# Mutations in a nanobody designed against an SMI1/KNR4 family protein

The target was an SMI1/KNR4 family protein from Comamonadaceae.

Target sequence: MEQPSSSPTVRLDEAALRAIASAYPGLAADYLAYLRDTGWGESASGCMIYSAPVPAHEIYGPDAALGGKLLLGDDFQGHCLGYDLQARCYGEVSPEGLWQPWPADQGLASYVA

Starting nanobody, numbered sequentially along the chain: QWQLVESGGGLVQAGGSLRLSCTASGFTISNRLMGWYRQTAGNEREWVAFITDGGQASYADSVKGRFTISRDNAKNTVYLQMNSLKPEDTAVYYCAAWPGPMLNTAHWGQGTPVTVSS

Predicted complex (target, then binder):
């Protein structure tokens, strides 16, 4: 069943992917593969996937307990998908800035599909 | 708090033009993906256009060649130039910003209505 209001996705080229990988060593390989193979924009699940990670401190402020966390997308309702560079896991950030980690083996597919 | 305010909507004859504006307050747009959606009564919001922080634009097929999204980061404002308007473009137009994880639904503005008459 096709969603007529969905945006198309836009794949990143190799130079953009290398720049992201260089800026964030340890970033999840499946996120980079998604940007290459499917692209940024509104995913099949209806959530937004950003064209590049955004450091969480740029949104929630430097004093939030979100050090080392990146925002990768959101559900259009203020709940963000994130990635913890130290723990190397995905998670979610509530609109209030509260971190909820996912299990270490849970990948991007559960968010975008 | 953080707000997006759309303006520039109105009543226009088919074939006419309108320029919508979306101004952010409480945050800057310079590091954000910005976009326009539209909605008719009883339907889901329909994507219209995106513009990246670097100025790359993308458009829905239904508006390609007629609509142009642009941004002026110094004015904290995003624009939608709508040319060759059709009655099918009648909708409330909403601006959005990403990331926009704020205490309320700051992703969306309040909308600006556009009516295209034949």
């Amino acid at each position: 069943m096709e969603q007529p209001s969905s945006s198309p996705t836009v794949r990143l080229d190799e130079a953009a992917l290398r720049a992201i990988a260089s800026a964030y060593p340890g970033l999840a390989a499946d996120y980079l593969a998604y940007l290459r193979d499917t692209g940024w924009g509104e995913s099949a699940s209806g959530c937004m996937i950003y064209s590049a990670p955004v450091p969480a401190h740029e949104i929630y402020g430097p004093d939030a307990a979100l050090g080392g966390k990146l925002l990768l997308g959101d559900d259009f309702q203020g709940h963000c998908l994130g990635y913890d560079l130290q723990a190397r896991c995905y998670g979610e950030v509530s609109p209030e800035g509260l971190w909820q980690p996912w299990p270490a083996d849970q990948g991007l597919a559960s968010y975008v599909a | 708090q953080w707000q997006l305010v759309e303006s520039g909507g109105g009543l226009v004859q088919a074939g006419g033009s309108l320029r919508l504006s979306c101004t952010a307050s409480g945050f800057t747009i310079s590091n954000r993906l910005m976009g326009w959606y539209r909605q008719t009564a009883g339907n889901e919001r329909e994507w219209v256009a995106f513009i990246t922080d670097g100025g790359q634009a993308s458009y829905a097929d239904s508006v390609k060649g007629r609509f142009t999204i642009s941004r002026d980061n110094a004015k904290n404002t995003v624009y939608l130039q709508m040319n060759s308007l059709k009655p099918e473009d009648t909708a409330v137009y909403y601006c959005a910003a990403w990331p926009g994880p704020m205490l309320n639904t700051a992703h969306w503005g309040q909308g600006t209505p556009v009516t295209v008459s034949s």

All structures and effects on binding described here were computed rather than measured, and may be mistaken.

1. Mutating the nanobody's proline 99 to threonine and methionine 102 to proline, both in CDR3, gave a variant that ranked lower than the starting design, which remained the reference. Pro99 had rested against the target's Tyr50, Val54, Ile59 and Leu71, while Met102 only grazed target Pro95. The variant could not be placed reliably on the target. A polar threonine may have suited that hydrophobic patch poorly, or the new proline may have distorted the loop.

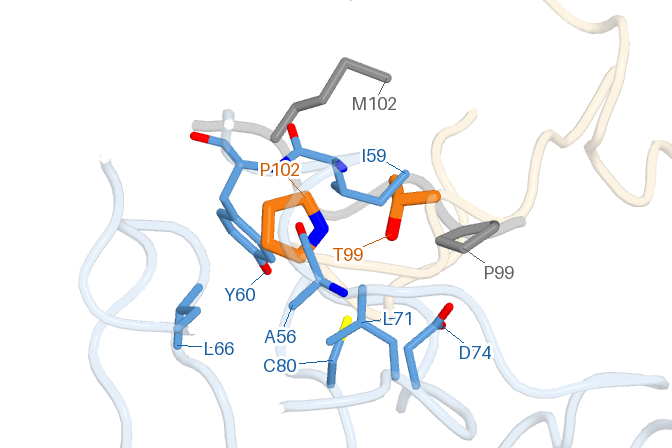
Proline 99 to threonine and methionine 102 to proline, laid onto the earlier pose, with old side chains in gray, new ones in orange and target residues, including Ile59, Tyr60 and Leu71, in blue. The close-ups each come from a single predicted structure, whose polar contacts are dashed; a bond that most other predictions lack is treated as absent in the text.

2. Proline 101 to leucine, also in CDR3, was computed to be unfavorable. The proline had lain against the target's Ile59, Tyr60 and Cys80, and with leucine the model settled on no clear binding mode. Since leucine is also hydrophobic, the ring's compact shape or its restraint on the backbone probably mattered.

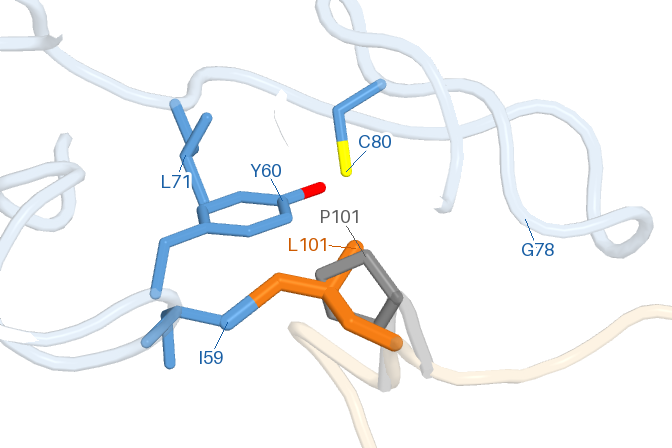
Proline 101 to leucine, with target Ile59, Tyr60 and Cys80.

3. Asparagine 31 to glutamine in CDR1, together with phenylalanine 50 to aspartate in CDR2, ranked lower. Asn31 had formed a hydrogen bond to target Glu58, and Phe50 had covered the target's Ser7, Trp40 and Met48. The new contacts were uncertain. Burying a carboxylate beside tryptophan and methionine would be expected to cost binding energy, but the longer amide at position 31 could have contributed too.

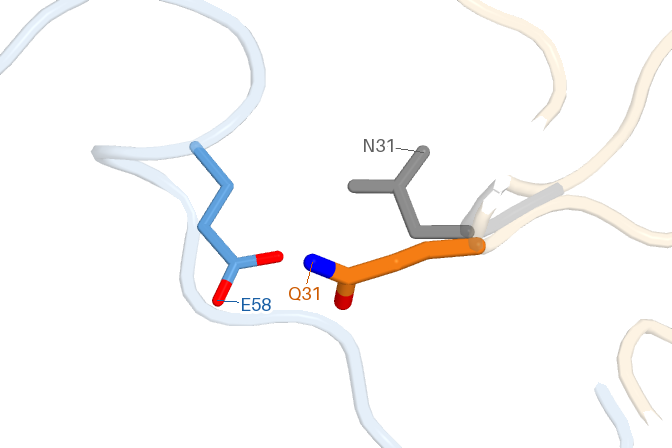
Asparagine 31 to glutamine, laid onto the earlier pose, with target Glu58.

4. Serine 58 to isoleucine in CDR2, together with methionine 102 to arginine in CDR3, ranked far higher and became the reference. The serine had made no lasting contact, whereas isoleucine reached a hydrophobic patch formed by the target's Pro8, Val10 and Trp40. Where methionine had merely brushed target Pro95, Arg102 hydrogen-bonded to the backbone of target Tyr60 and Glu96 and lay against that tyrosine. Arginine suits such a site, with a long stem for packing and a tip that donates hydrogen bonds. Both mutations added contacts, so neither could claim the gain alone.

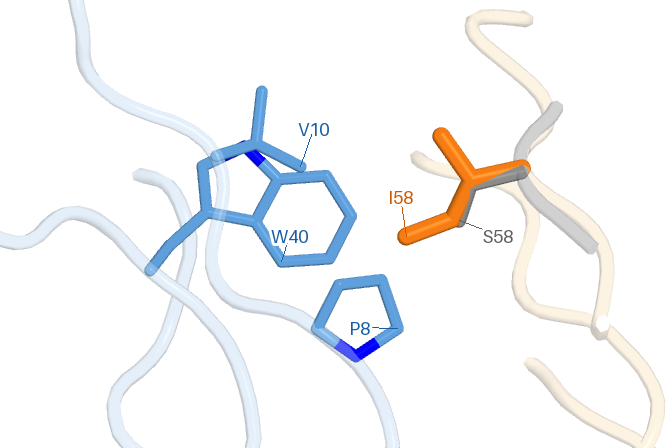
Serine 58 to isoleucine, with target Pro8, Val10 and Trp40.

5. Threonine 105 to asparagine, in CDR3, was computed to be strongly unfavorable. The threonine had only skimmed the target's Phe76, Gln77, Gly78 and Pro95, and the variant had no dependable placement. Such light contacts did not explain so large an effect, although the branched threonine may have helped shape the loop.

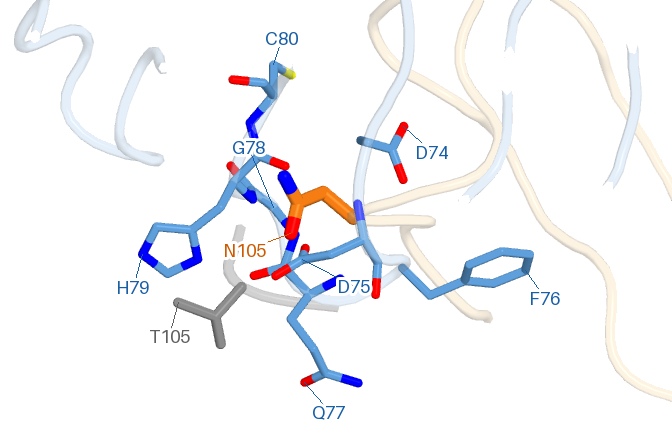
Threonine 105 to asparagine, laid onto the earlier pose, with target Phe76, Gln77 and Gly78.

6. With leucine 33 to tyrosine in CDR1 and isoleucine 58 to valine in CDR2, the design ranked far lower. Leu33 had sat against the target's Trp40 and Met48, and Ile58 against its Pro8, Val10 and Trp40, so both mutations bore on the same tryptophan. No convincing complex emerged. Tyrosine may have crowded the site while valine filled less of it, but this step did not separate their effects.

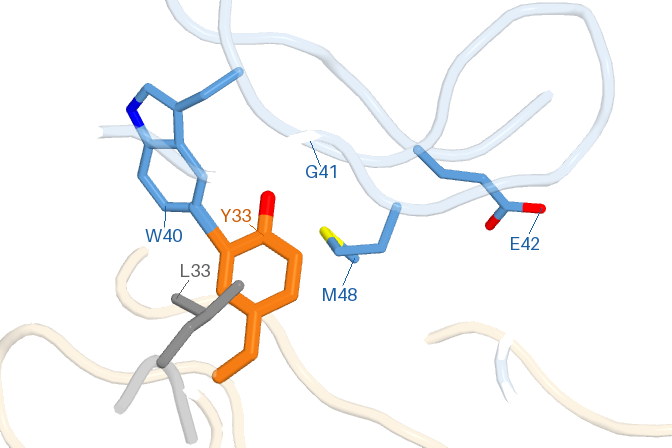
Leucine 33 to tyrosine, with target Trp40, Glu42 and Met48.

7. Leucine 103 to phenylalanine and alanine 106 to serine, both in CDR3, were computed to be favorable as a pair and were carried forward. Phe103 did what leucine had done, making a main-chain hydrogen bond with the backbone of target Pro95 and leaning on target Glu96. Ser106 gave up the alanine's faint contact with target Phe76. The visible gain lay nearby, where the binder's Arg102 formed a salt bridge with target Asp63, perhaps because one or both mutations adjusted the loop.

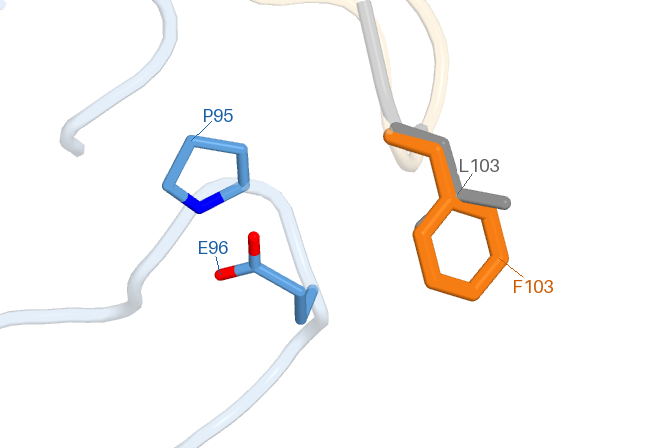
Leucine 103 to phenylalanine, with target Pro95 and Glu96.

8. Leucine 33 to proline ranked far below the new reference. The leucine had packed against the target's Trp40 and Met48, and the proline variant's position on the target was unresolved. Proline has less reach and no backbone amide hydrogen, so it may have both withdrawn hydrophobic contact and disturbed the end of CDR1.

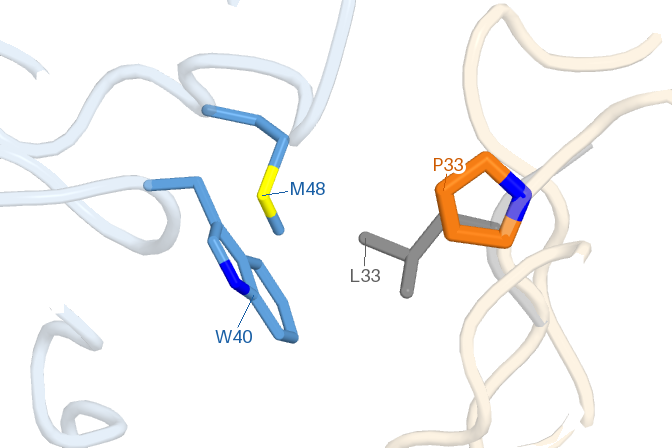
Leucine 33 to proline, laid onto the earlier pose, with target Trp40 and Met48.

9. Changing threonine 105 to histidine was computed to be unfavorable. In this reference the threonine rested on target Pro95, whereas histidine found no steady partner. The binder's Arg102 also lost its salt bridge to target Asp63 and its hydrogen bond to the backbone of target Glu96. Taken with step 5, this suggested that Thr105 helped hold CDR3 in position.

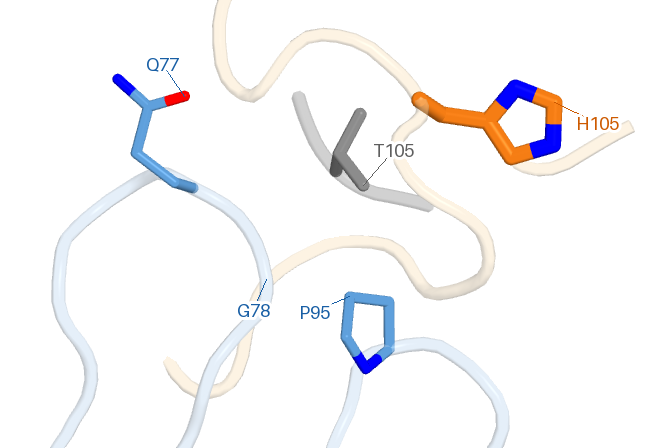
Threonine 105 to histidine, with target Gln77, Gly78 and Pro95.

10. A variant combining isoleucine 58 to valine with threonine 105 to asparagine ranked lower. Valine kept the contacts that isoleucine made in this reference, with the target's Val10 and Trp40. Asn105, however, let go of target Pro95, and the binder's Arg102 lost the same salt bridge and hydrogen bond as in step 9. That resemblance pointed toward position 105, though a cost from the smaller valine could not be excluded.

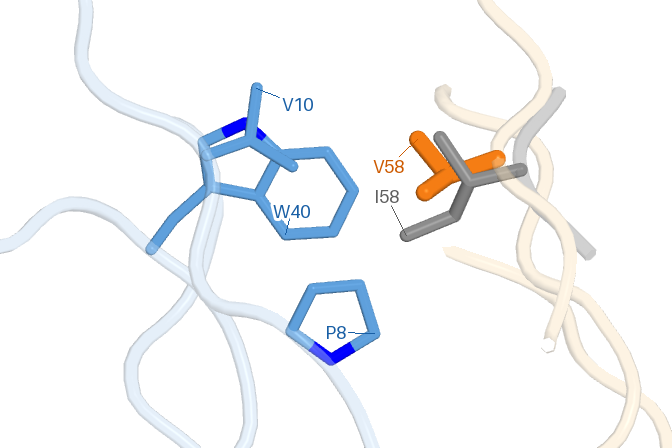
Isoleucine 58 to valine, with target Pro8, Val10 and Trp40.

11. Asparagine 31 to threonine, paired with proline 99 to leucine, was computed to be highly unfavorable. The pair replaced the amide that bonded to target Glu58 and the ring seated among target Tyr50, Val54, Ile59 and Leu71, and the resulting interface could not be modelled with confidence. Threonine may have been too short to reach the glutamate, and leucine, though nonpolar, could not restrain the backbone as proline had. Either might have caused the drop.

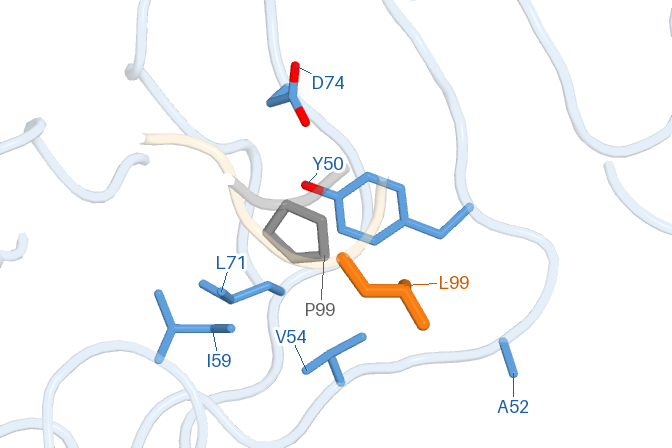
Proline 99 to leucine, with target Tyr50, Val54, Ile59 and Leu71.

12. Phenylalanine 50 to threonine, in CDR2, ranked higher and became the reference. The phenyl ring had touched the target's Ser7, Trp40 and Met48, while threonine touched only Trp40. Meanwhile the binder's Leu33 gained a contact with target Tyr50. A plausible reading was that the ring had been too bulky, and that a small, uncharged side chain let the neighboring surfaces fit together better.

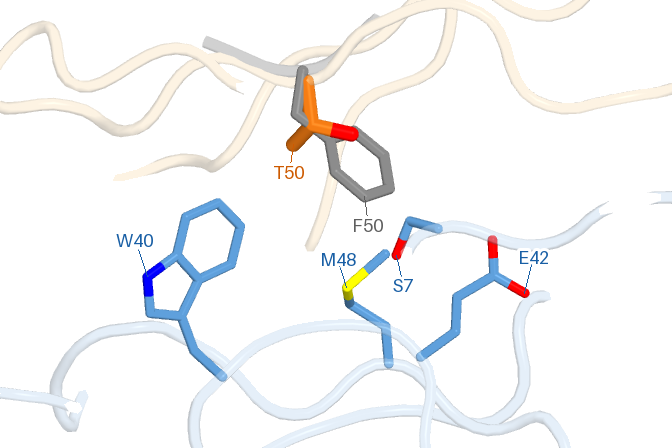
Phenylalanine 50 to threonine, with target Ser7, Trp40 and Met48.

13. Mutating tryptophan 98 to phenylalanine and proline 99 to tyrosine, adjacent in CDR3, left the design ranking far lower. Trp98 had spanned the target's Met48, Tyr50 and Phe76, and Pro99 had continued that hydrophobic contact across target Tyr50, Ile59 and Leu71. The variant had no well-defined orientation on the target. Shrinking one ring while enlarging its neighbor probably spoiled the fit, though the share of each was unknown.

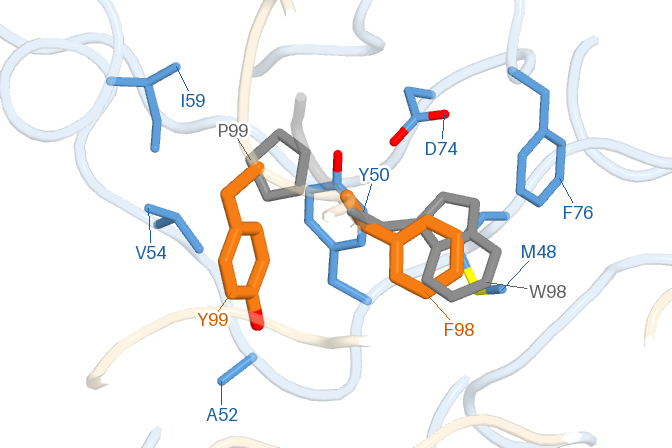
Tryptophan 98 to phenylalanine and proline 99 to tyrosine, with target Met48, Tyr50, Ile59 and Phe76.

14. On its own, tryptophan 98 to leucine was computed to be strongly unfavorable. Leucine still reached the target's Met48 and Phe76 but no longer its Tyr50. Further along the loop, the binder's Arg102 lost its salt bridge with target Asp63, as well as its hydrogen bond and packing with target Glu96. The broad indole therefore seemed both to cover the hydrophobic patch and to steady the rest of CDR3.

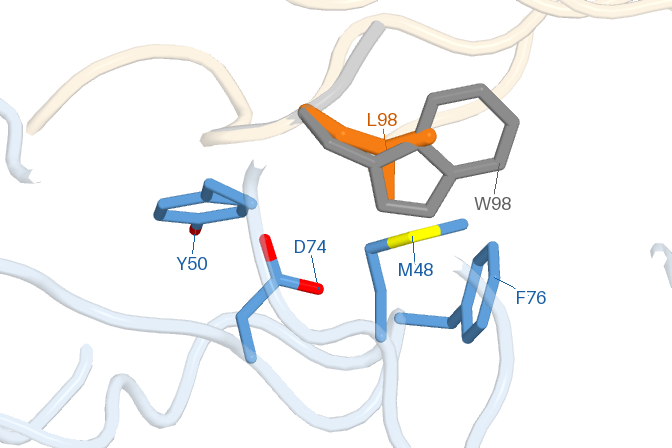
Tryptophan 98 to leucine, with target Met48, Tyr50 and Phe76.

15. When tryptophan 98 to leucine was joined by threonine 105 to histidine, the variant ranked far lower. The original residues had engaged the target's Met48, Tyr50 and Phe76 on one hand and its Pro95 on the other, and no trustworthy arrangement was found for their replacements. Each mutation had been unfavorable alone, and there was no sign that one compensated for the other.

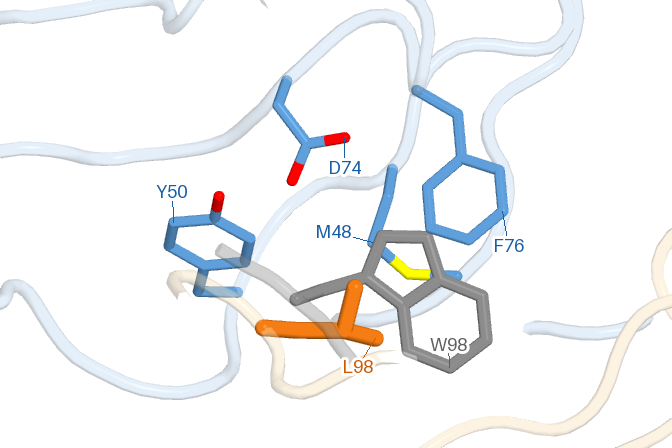
Tryptophan 98 to leucine, with target Met48, Tyr50, Asp74 and Phe76.

16. Tryptophan 98 to alanine was computed to be very unfavorable. The variant's contacts could not be assigned, but a methyl group could hardly bridge the target's Met48, Tyr50 and Phe76 as the indole had. As with leucine, the result suggested a need for a large, flat side chain here.

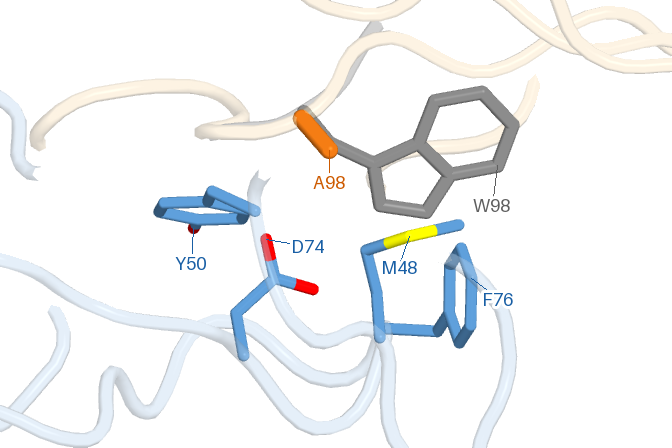
Tryptophan 98 to alanine, with target Met48, Tyr50 and Phe76.

17. The mutation of threonine 50 to tyrosine ranked lower. Where threonine had met only target Trp40, tyrosine also touched the target's Met48 and Ser7 and hydrogen-bonded to that serine. In exchange, the binder's Leu33 lost target Tyr50, and its framework Trp47 lost a backbone-to-backbone hydrogen bond with target Ser5 and its contact with target Ser6. As in step 12, an aromatic ring here appeared to make its own contacts at its neighbors' expense.

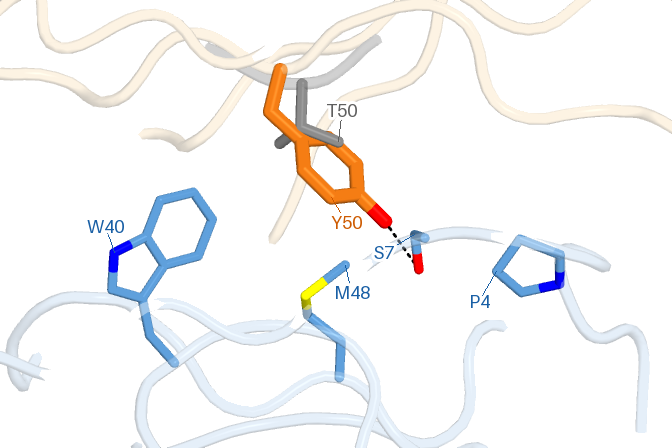
Threonine 50 to tyrosine, with target Ser7, Trp40 and Met48.

18. Arginine 32 to lysine, in CDR1, ranked far lower. Both side chains are positively charged, and each made only glancing contact with target Ile59. Elsewhere, the binder's Pro99 gained a contact with target Val54, and its Arg102 lost the salt bridge to target Asp63. The local contacts did not account for the size of the drop, though Arg32 may have supported CDR3 indirectly.

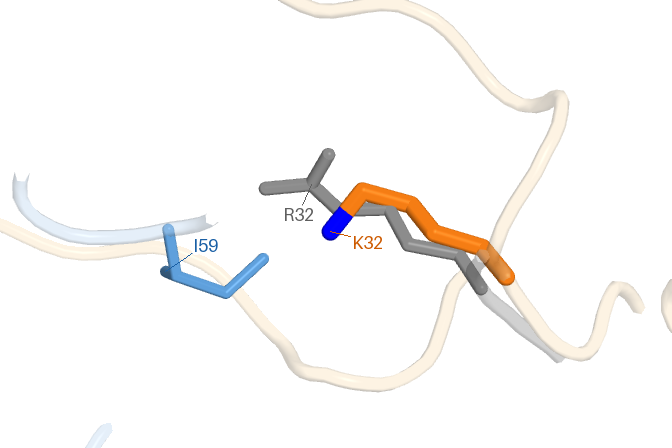
Arginine 32 to lysine, with target Ile59.

19. Asparagine 31 to aspartate, combined with threonine 50 to tyrosine, was computed to be strongly unfavorable. The tyrosine brought the same gains and losses as in step 17, and the binder's Pro99 picked up target Val54. Asp31 lost the hydrogen bond to target Glu58 and held no other steady contact. Because tyrosine alone had cost less against the same reference, the aspartate probably added to the penalty, plausibly through repulsion from the glutamate.

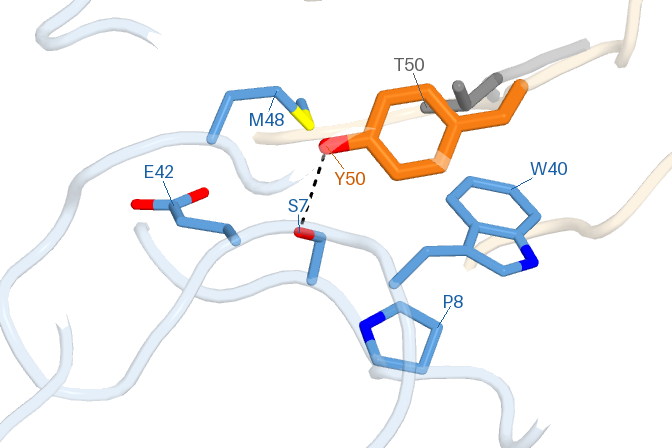
Threonine 50 to tyrosine, with target Ser7, Pro8, Trp40 and Met48.

The best design overall was the reference from step 12, which ranked far higher than the start and had a confidently predicted interface. It carried phenylalanine 50 to threonine, serine 58 to isoleucine, methionine 102 to arginine, leucine 103 to phenylalanine and alanine 106 to serine.

Final sequence: QWQLVESGGGLVQAGGSLRLSCTASGFTISNRLMGWYRQTAGNEREWVATITDGGQAIYADSVKGRFTISRDNAKNTVYLQMNSLKPEDTAVYYCAAWPGPRFNTSHWGQGTPVTVSS

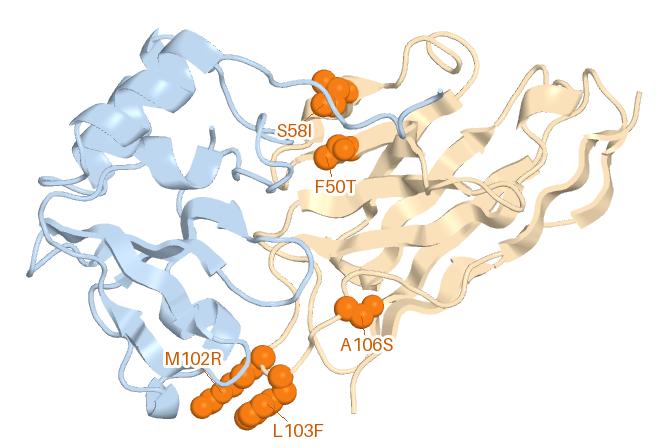
The whole final complex, with the target in pale blue, the binder in pale orange and the side chains that differ from the start as orange spheres.

Taken together, the predictions favored a binder that covered adjoining hydrophobic areas of this target with closely matched side chains. In CDR3, that meant a broad tryptophan at 98 over the target's Met48, Tyr50 and Phe76, and a compact proline at 99 against its Tyr50, Ile59 and Leu71. Around target Trp40, it meant aliphatic residues at binder positions 33 and 58, leucine and isoleucine, and a small, neutral threonine at 50 alongside Thr52. The binder's Tyr37, Trp47, His107 and Trp108, which were never varied, completed the interface at the target's Glu42, Phe76 and N-terminal segment.

Among polar contacts, the predictions favored a neutral asparagine at binder position 31 facing target Glu58, an arginine at 102 reaching target Asp63 and the backbone of target Tyr60 and Glu96, and a main-chain hydrogen bond from 103 to target Pro95. They also favored keeping the binder's Arg32, Pro101 and Thr105, perhaps for loop shape. They disfavored shrinking the binder's Trp98, replacing its Leu33 with proline, putting an aromatic ring at its position 50 and, on the evidence of paired mutations only, replacing its Pro99 or introducing a negative charge at 31 or 50.